The binder covered a mostly hydrophobic surface of the target, a DUF4129 domain-containing protein. That surface combined a helical stretch near the N-terminus, rich in aliphatic side chains and glycines, with a leucine-rich patch from later in the chain.

Target sequence: MSEEFKIVLTSALTILGGIFVYTTGQIISKFFIEPIHDQSRCIGDISDSLIFYANQFSNPGVGKPEKMDETQKVLRQRASQLTSKTHVINCYKLFELLGIVPKRSAVIEASRSLIKLSNSVHEGDGAKNDELREKIENLLNIRTHY

Starting design, a 65-residue minibinder with two helices: SDKEMKEAAKAFKKLFKKYIKLEEKNPRMASGDSDVEEAIELMKEMEEWEKEFEELLKKLKKLED

Predicted structure:
């Protein structure tokens, strides 16, 4: 086998190997990684919203009506997003067992608790709202600090 | 059923680690004085990986149903 032929053959096989790696990586990314990342981002948004709107739901009915309406709308939006982003994850139980996503039952209960919290922004009990916040954070494995 | 899903999770981990090794090997083959036989063997490993992954996906689809 000539040296030129060996170089051409090896180069061709390396290009084909590169195509395999790239196309396989795109399939894994599109079907598994991107939906999981989207859920993770949604959970981060929930964490941010629970911090940002804490004054509002800890003090129900005390703030400007416009701010309370905003808080209710955002919390409902987060619940909707959490549910939708979770439903599009393929093979959810597999990734649950791998420790990459929260339990599906915990996600459902967290979404329900976000709705409960949103319903208690205009009137309700600040202490119960703080309990709902902690419940949501525990269900979604949100670390609060240190 | 839970046993089957746990076995599928282990198989998924194993296949993913094997894919990463294949990804690492391919650029090294492009770096010059590479052995043609090593390049052919790498392509066979990639083909075997693809078949095993397809079988795993079929199994996972059945377990979700």
């Amino acid at each position: 086998m000539s040296e030129e032929f060996k170089i051409v053959l090896t180069s061709a096989l390396t290009i084909l190997g590169g195509i395999f790696v790239y196309t396989t990586g795109q399939i894994i990314s599109k079907f598994f990684i991107e939906p999981i990342h989207d859920q993770s981002r949604c959970i981060g948004d929930i964490s941010d919203s629970l911090i940002f709107y804490a004054n509002q739901f800890s003090n129900p009915g005390v703030g400007k009506p416009e701010k309370m309406d905003e808080t209710q709308k955002v919390l409902r939006q987060r619940a909707s997003q959490l549910t939708s982003k979770t439903h599009v994850i393929n093979c959810y139980k597999l990734f649950e067992l791998l420790g990459i996503v929260p339990k599906r039952s915990a996600v459902i209960e967290a979404s329900r608790s976000l709705i409960k919290l949103s319903n208690s922004v205009h009137e309700g009990d600040g202490a119960k709202n703080d309990e709902l916040r902690e419940k949501i954070e525990n269900l979604l494995n949100i670390r609060t600090h240190y | 059923s839970d046993k089957e899903m746990k076995e599928a999770a282990k198989a998924f981990k194993k296949l993913f680690k094997k894919y990463i090794k294949l990804e690492e090997k391919n650029p090294r083959m492009a770096s010059g004085d590479s052995d043609v036989e090593e390049a052919i063997e790498l392509m066979k490993e990639m083909e075997e990986w693809e078949k095993e992954f397809e079988e795993l996906l079929k199994k996972l689809k059945k377990l979700e149903d």

Nothing was measured in a lab: the structures were predictions, and each effect was judged from the computed interface. Every trial was built on the best design so far, called the parent.

## Trial 1: Y19F/E23F/A30S

In the binder's first helix, Tyr19 packed on the target's Phe20, Val21 and Thr24 and hydrogen-bonded to the backbone of Val21 and Gly25. Binder Glu23 rested on Val21, and Ala30 grazed target Thr14. With all three swapped, predicted binding deteriorated sharply, and the parent stayed. The variant had no reliable pose. Losing the tyrosine hydroxyl may have contributed, but the swaps could not be separated.

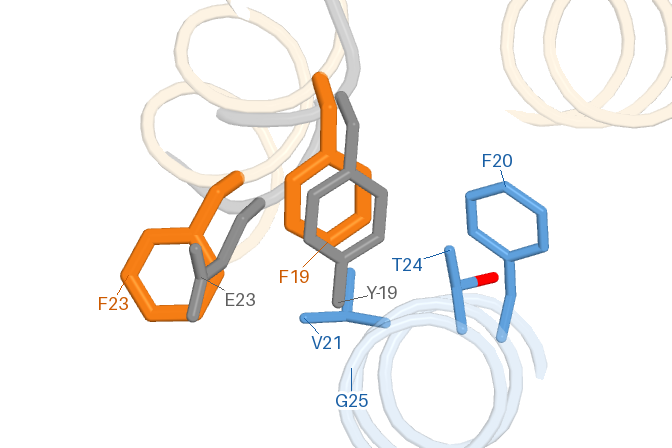
Y19F and E23F near target Phe20, Val21, Thr24 and Gly25, with old side chains in gray, new ones in orange and target residues in blue. Dashes in these pictures mark polar contacts in a single prediction; the description keeps to bonds found in a majority of the models.

## Trial 2: Y19M

Here only binder Tyr19 changed, with its ring on target Phe20, Val21 and Thr24 and its backbone hydrogen bonds. The predicted affinity came out far behind the parent's, and the swap was dropped. The model could not place this binder confidently. Methionine offers neither a flat ring nor a hydroxyl, so hydrophobicity alone was apparently not enough here.

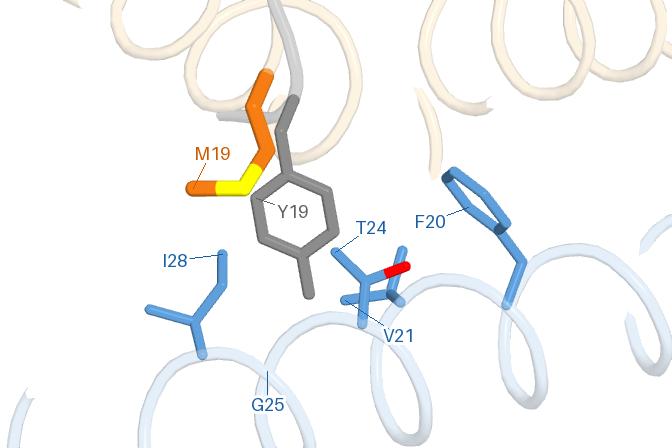
Y19M with target Phe20, Val21, Thr24, Gly25 and Ile28.

## Trial 3: L57G

Leu57, in the binder's second helix, packed against target Phe32. The swap made the binder a weaker predicted partner than the parent and was not kept. Gly57 had no consistent contact with the target. Removing the side chain probably uncovered Phe32, and glycine also tends to destabilize helices.

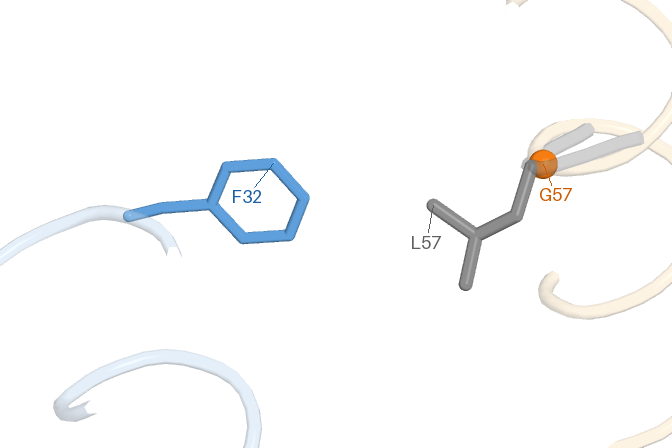
L57G beside target Phe32.

## Trial 4: A39N

Binder Ala39, also in the second helix, sat against target Leu13. Modelled binding fell steeply, so the parent stood. No dependable pose emerged. A larger, polar amide likely fitted badly where a methyl group had met a leucine.

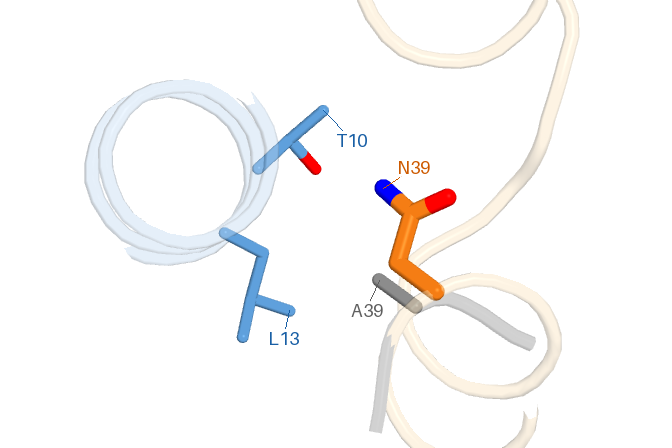
A39N with target Thr10 and Leu13.

## Trial 5: F16M

Phe16, in the binder's first helix, had no steady contact with the target. The variant's predicted affinity came out ahead, and it became the parent. Met16 packed on target Ile28. Its flexible chain could presumably reach a hydrophobic surface that the rigid ring had missed.

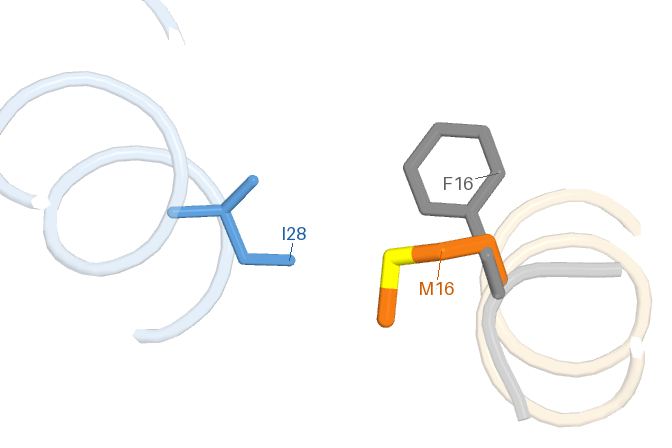
F16M beside target Ile28.

## Trial 6: L60I

Near the end of the binder's second helix, Leu60 packed on target Cys91 and Leu94. The swap left the binder about on par with the parent in predicted binding and was not adopted. Ile60 kept both partners, and binder Ala9 picked up a contact with target Leu98. The site seemed to accept either branching pattern.

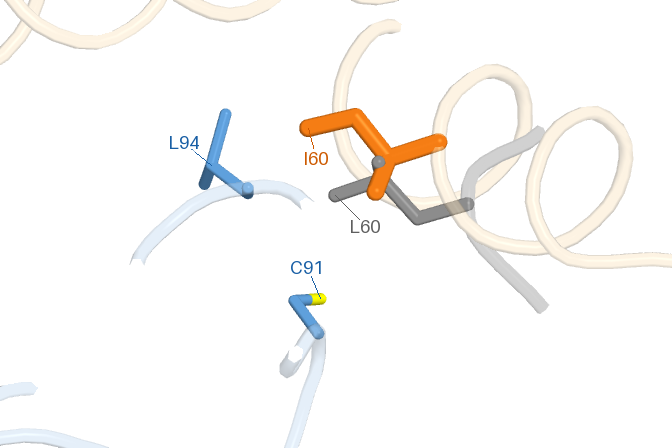
L60I with target Cys91 and Leu94.

## Trial 7: M43L

Binder Met43 lay against target Leu13 and Leu16. Computed binding held steady, and the parent was unchanged. Leu43 touched the same two leucines, which suggested that a medium-sized hydrophobic side chain served here with or without sulfur.

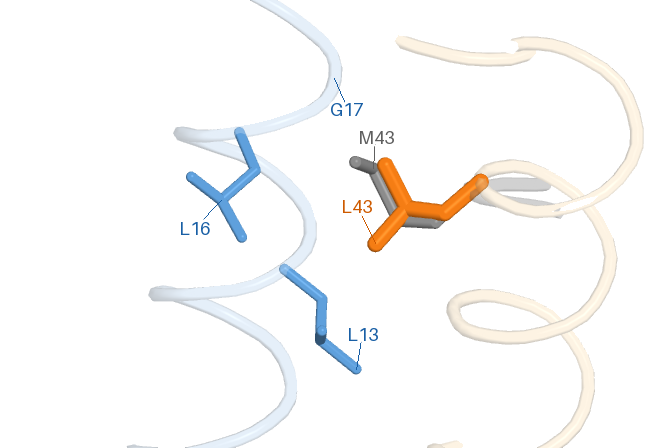
M43L with target Leu13, Leu16 and Gly17.

## Trial 8: F12L

From the binder's first helix, Phe12 packed on target Leu94, Phe95 and Leu98. The variant's predicted affinity came out far behind, and it was discarded. Leu12 only brushed Leu94, and a new contact between binder Ala9 and target Leu98 did not compensate. Leucine was probably too small to span the cluster as the ring had.

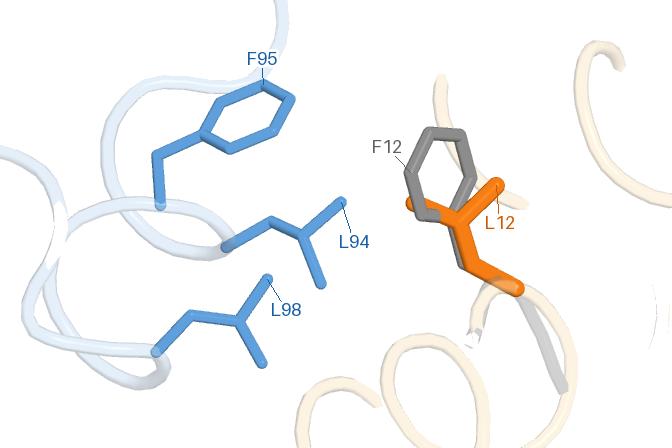
L only at position 12 (F12L), with target Leu94, Phe95 and Leu98.

## Trial 9: M43L/L57I/L60I

All three positions were in the binder's second helix: Met43 on target Leu13 and Leu16, Leu57 on Phe32, and Leu60 on Cys91 and Leu94. Together the swaps gave better predicted binding than the parent, and all were carried forward.

Leu43 and Ile60 kept the old partners, while Ile57 touched target Cys91 as well as Phe32. Binder Phe53 gained packing on Phe32, and binder Glu64 gained packing on Cys91 and a hydrogen bond to the backbone of target Tyr92. Since the other two swaps had been neutral singly, L57I was a plausible contributor, but it was never tested alone and the gain may have needed the combination.

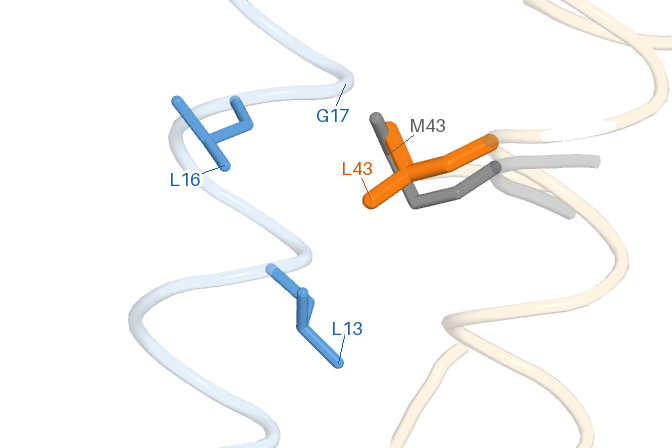
M43L with target Leu13, Leu16 and Gly17.

## Trial 10: M5H/E23N/E64F

Binder Met5 packed on target Lys93 and Leu97, and Glu23 on Val21. Binder Glu64 lay against target Cys91 and Lys93 and hydrogen-bonded to the backbone of Tyr92 and Lys93. Predicted binding deteriorated badly, and the set was rejected. No trustworthy pose remained. Phenylalanine cannot make a carboxylate's hydrogen bonds, and histidine is more polar than methionine, but no single swap could be blamed.

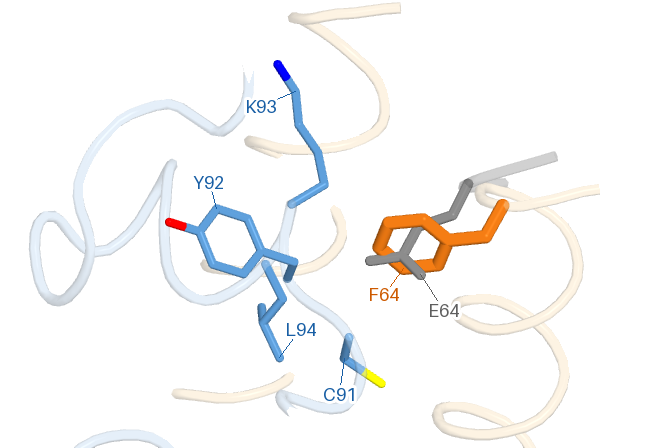
E64F, laid onto the earlier design's pose, with target Cys91, Tyr92, Lys93 and Leu94.

## Trial 11: A9F/F12W/A39Y

Binder Ala9 lightly touched target Leu94 and Leu98, Phe12 packed on those two and Phe95, and Ala39 met Leu13. The modelled affinity came out far behind the parent's, so none of the swaps was retained. The complex was no longer predicted with confidence. All three added aromatic bulk, making crowding a reasonable guess, though its location was unresolved.

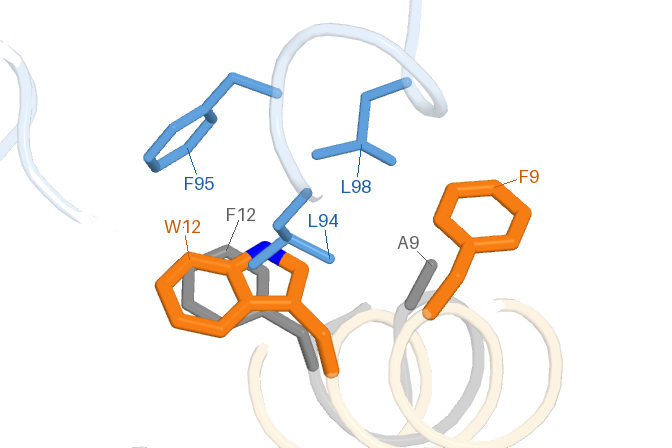
F12W and A9F with target Leu94, Phe95 and Leu98.

## Trial 12: E23Q

Binder Glu23 rested on target Val21. The swap left predicted binding about level with the parent, which stayed in place. Gln23 made the same contact, so the packing likely came from the methylene groups both residues share, with the charge mattering little.

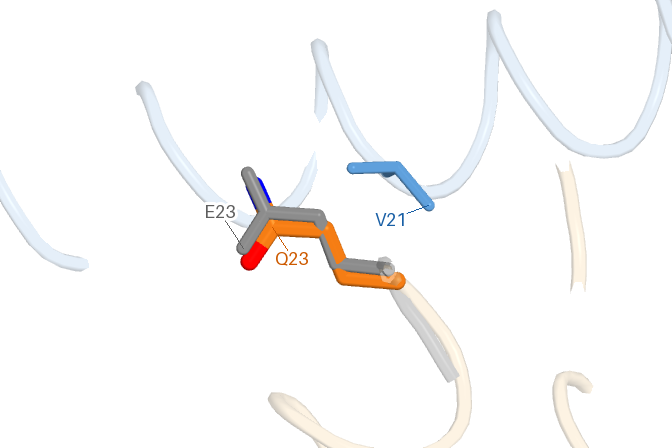
E23Q beside target Val21.

## Trial 13: A9E/F12P/K13L

In the binder's first helix, Ala9 grazed target Leu94 and Leu98, Phe12 covered Leu94, Phe95 and Leu98, and Lys13 leaned on Leu98. Computed binding dropped far below the parent's, and the variant was set aside. It had no convincing pose. Proline removed the ring and may have broken the helix, while glutamate put a charge beside leucines. Their separate effects, and that of K13L, stayed unknown.

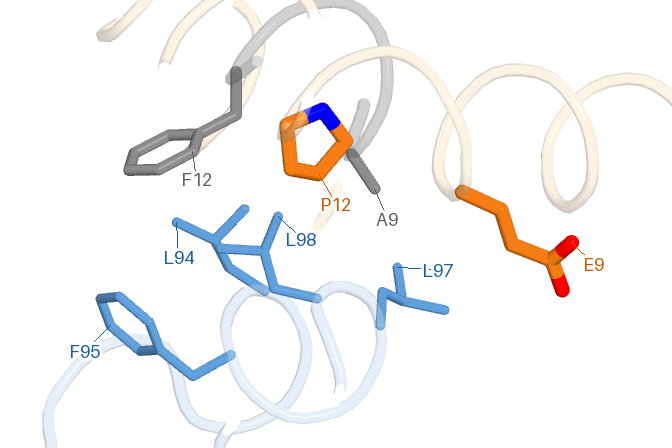
F12P and A9E with target Leu94, Phe95, Leu97 and Leu98.

## Trial 14: L22F

In this parent, Leu22 of the binder's first helix made only glancing contact with target Phe20. The variant's predicted affinity came out ahead, and it took over as parent. Phe22 packed on Phe20, binder Tyr19 gave up its own contact with that residue, and binder Ala30 settled onto target Thr14. The larger side chain probably closed a gap, pairing one aromatic ring with another.

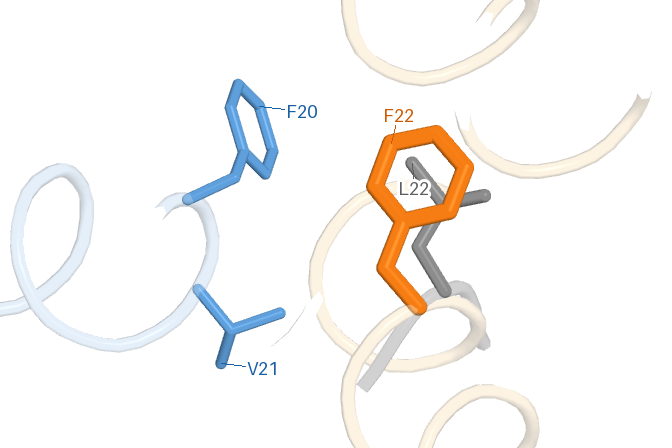
L22F with target Phe20 and Val21.

## Trial 15: M46Y

Met46, in the binder's second helix, lay across target Gly17 and Phe20. The swap made the binder inferior to the parent in predicted binding and was not kept. Tyr46 touched both residues too, but binder Ala30 lost its packing on target Thr14. The contacts explained little, though a stiff ring over the glycine may have nudged the binder outward.

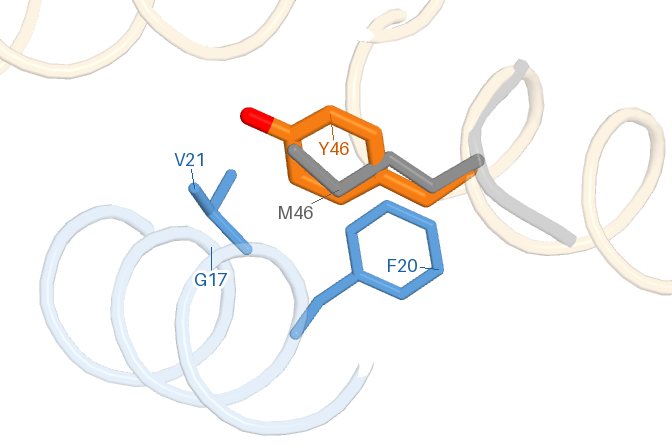
M46Y with target Gly17, Phe20 and Val21.

## Trial 16: S34G

Ser34, in the loop between the binder's helices, barely reached target Thr10. Predicted binding held steady, and the parent remained. Gly34 was just as marginal a contact, so this position appeared to contribute little to the interface.

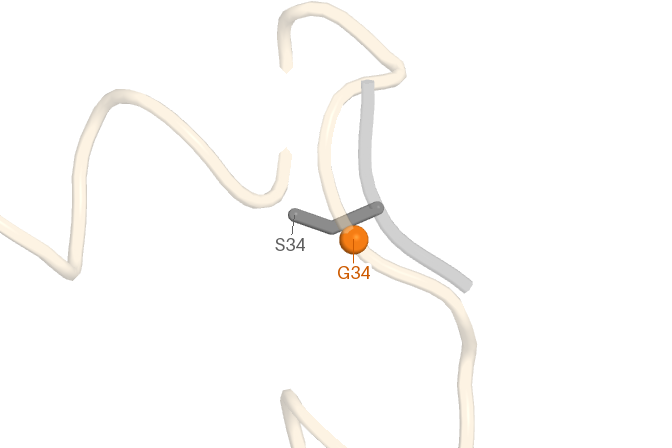
S34G, with no target residue close enough to be drawn.

## Trial 17: Y19F/N26H/S34G

Binder Tyr19 packed on target Val21, Thr24 and Ile28 and hydrogen-bonded to the backbone of Val21 and Gly25. Binder Asn26 bonded to the backbone of target Thr14 and packed on Gly17, while Ser34 grazed Thr10. The variant's modelled affinity came out behind, and the parent was kept.

Phe19 packed more widely, adding target Phe20 and Gly25, but lost the hydrogen bonds. His26 kept the asparagine's contacts and added packing and a backbone hydrogen bond at target Gly18, while Gly34 had no steady contact. Three binder contacts elsewhere disappeared: Ala30 with target Thr14, Phe53 with Phe32, and Ile57 with Cys91. S34G had been neutral alone, so suspicion fell on the other two swaps. The missing hydroxyl would fit the earlier trials at position 19, but N26H could not be excluded.

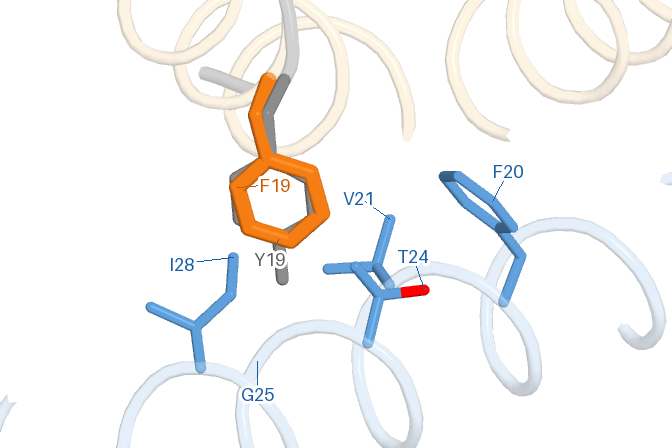
Y19F with target Phe20, Val21, Thr24, Gly25 and Ile28.

## The final design

The best design was the one from trial 14, carrying F16M/L22F/M43L/L57I/L60I. Its predicted binding was far better than the starting design's, and its interface was modelled with confidence.

Final sequence: SDKEMKEAAKAFKKLMKKYIKFEEKNPRMASGDSDVEEAIELLKEMEEWEKEFEELIKKIKKLED

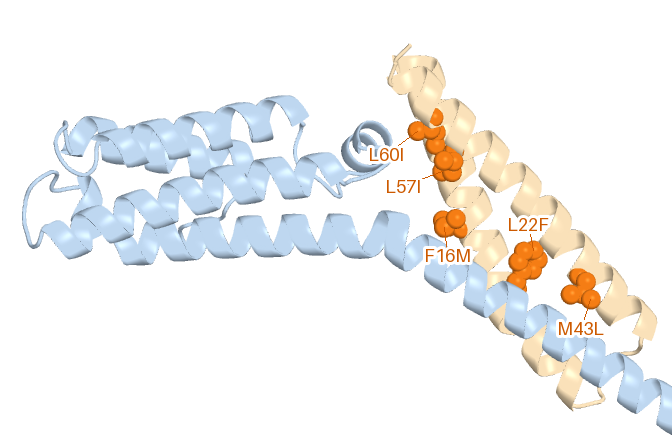
The whole final complex, with the target in pale blue, the binder in pale orange and the side chains that differ from the start as orange spheres.

## What the target wanted

The predictions favored two aromatic anchors on the binder: Phe12 against target Leu94, Phe95 and Leu98, and Tyr19 against Val21, Thr24 and Ile28, with hydrogen bonds to the target backbone. Around them, they favored a flexible methionine at binder position 16 to reach target Ile28 and a phenylalanine at 22 to meet target Phe20.

On the binder's second helix, they favored a small alanine at 39 facing target Leu13, methionine over tyrosine at 46, and a branched hydrophobic residue at 57 against target Phe32. Methionine or leucine served at 43, and leucine or isoleucine at 60, with the best design combining Leu43, Ile57 and Ile60. Binder Asn26 and Glu64 supplied further hydrogen bonds to the target backbone, though neither was changed alone. Glutamine was tolerated at 23, as was glycine at 34.

The predictions argued against trading either anchor for an aliphatic side chain, putting asparagine at 39, stripping position 57 to glycine, or adding several large rings at once. Size and shape seemed to count for more than hydrophobicity alone, since the same hydrophobic surface favored a ring at one position and a flexible chain at another.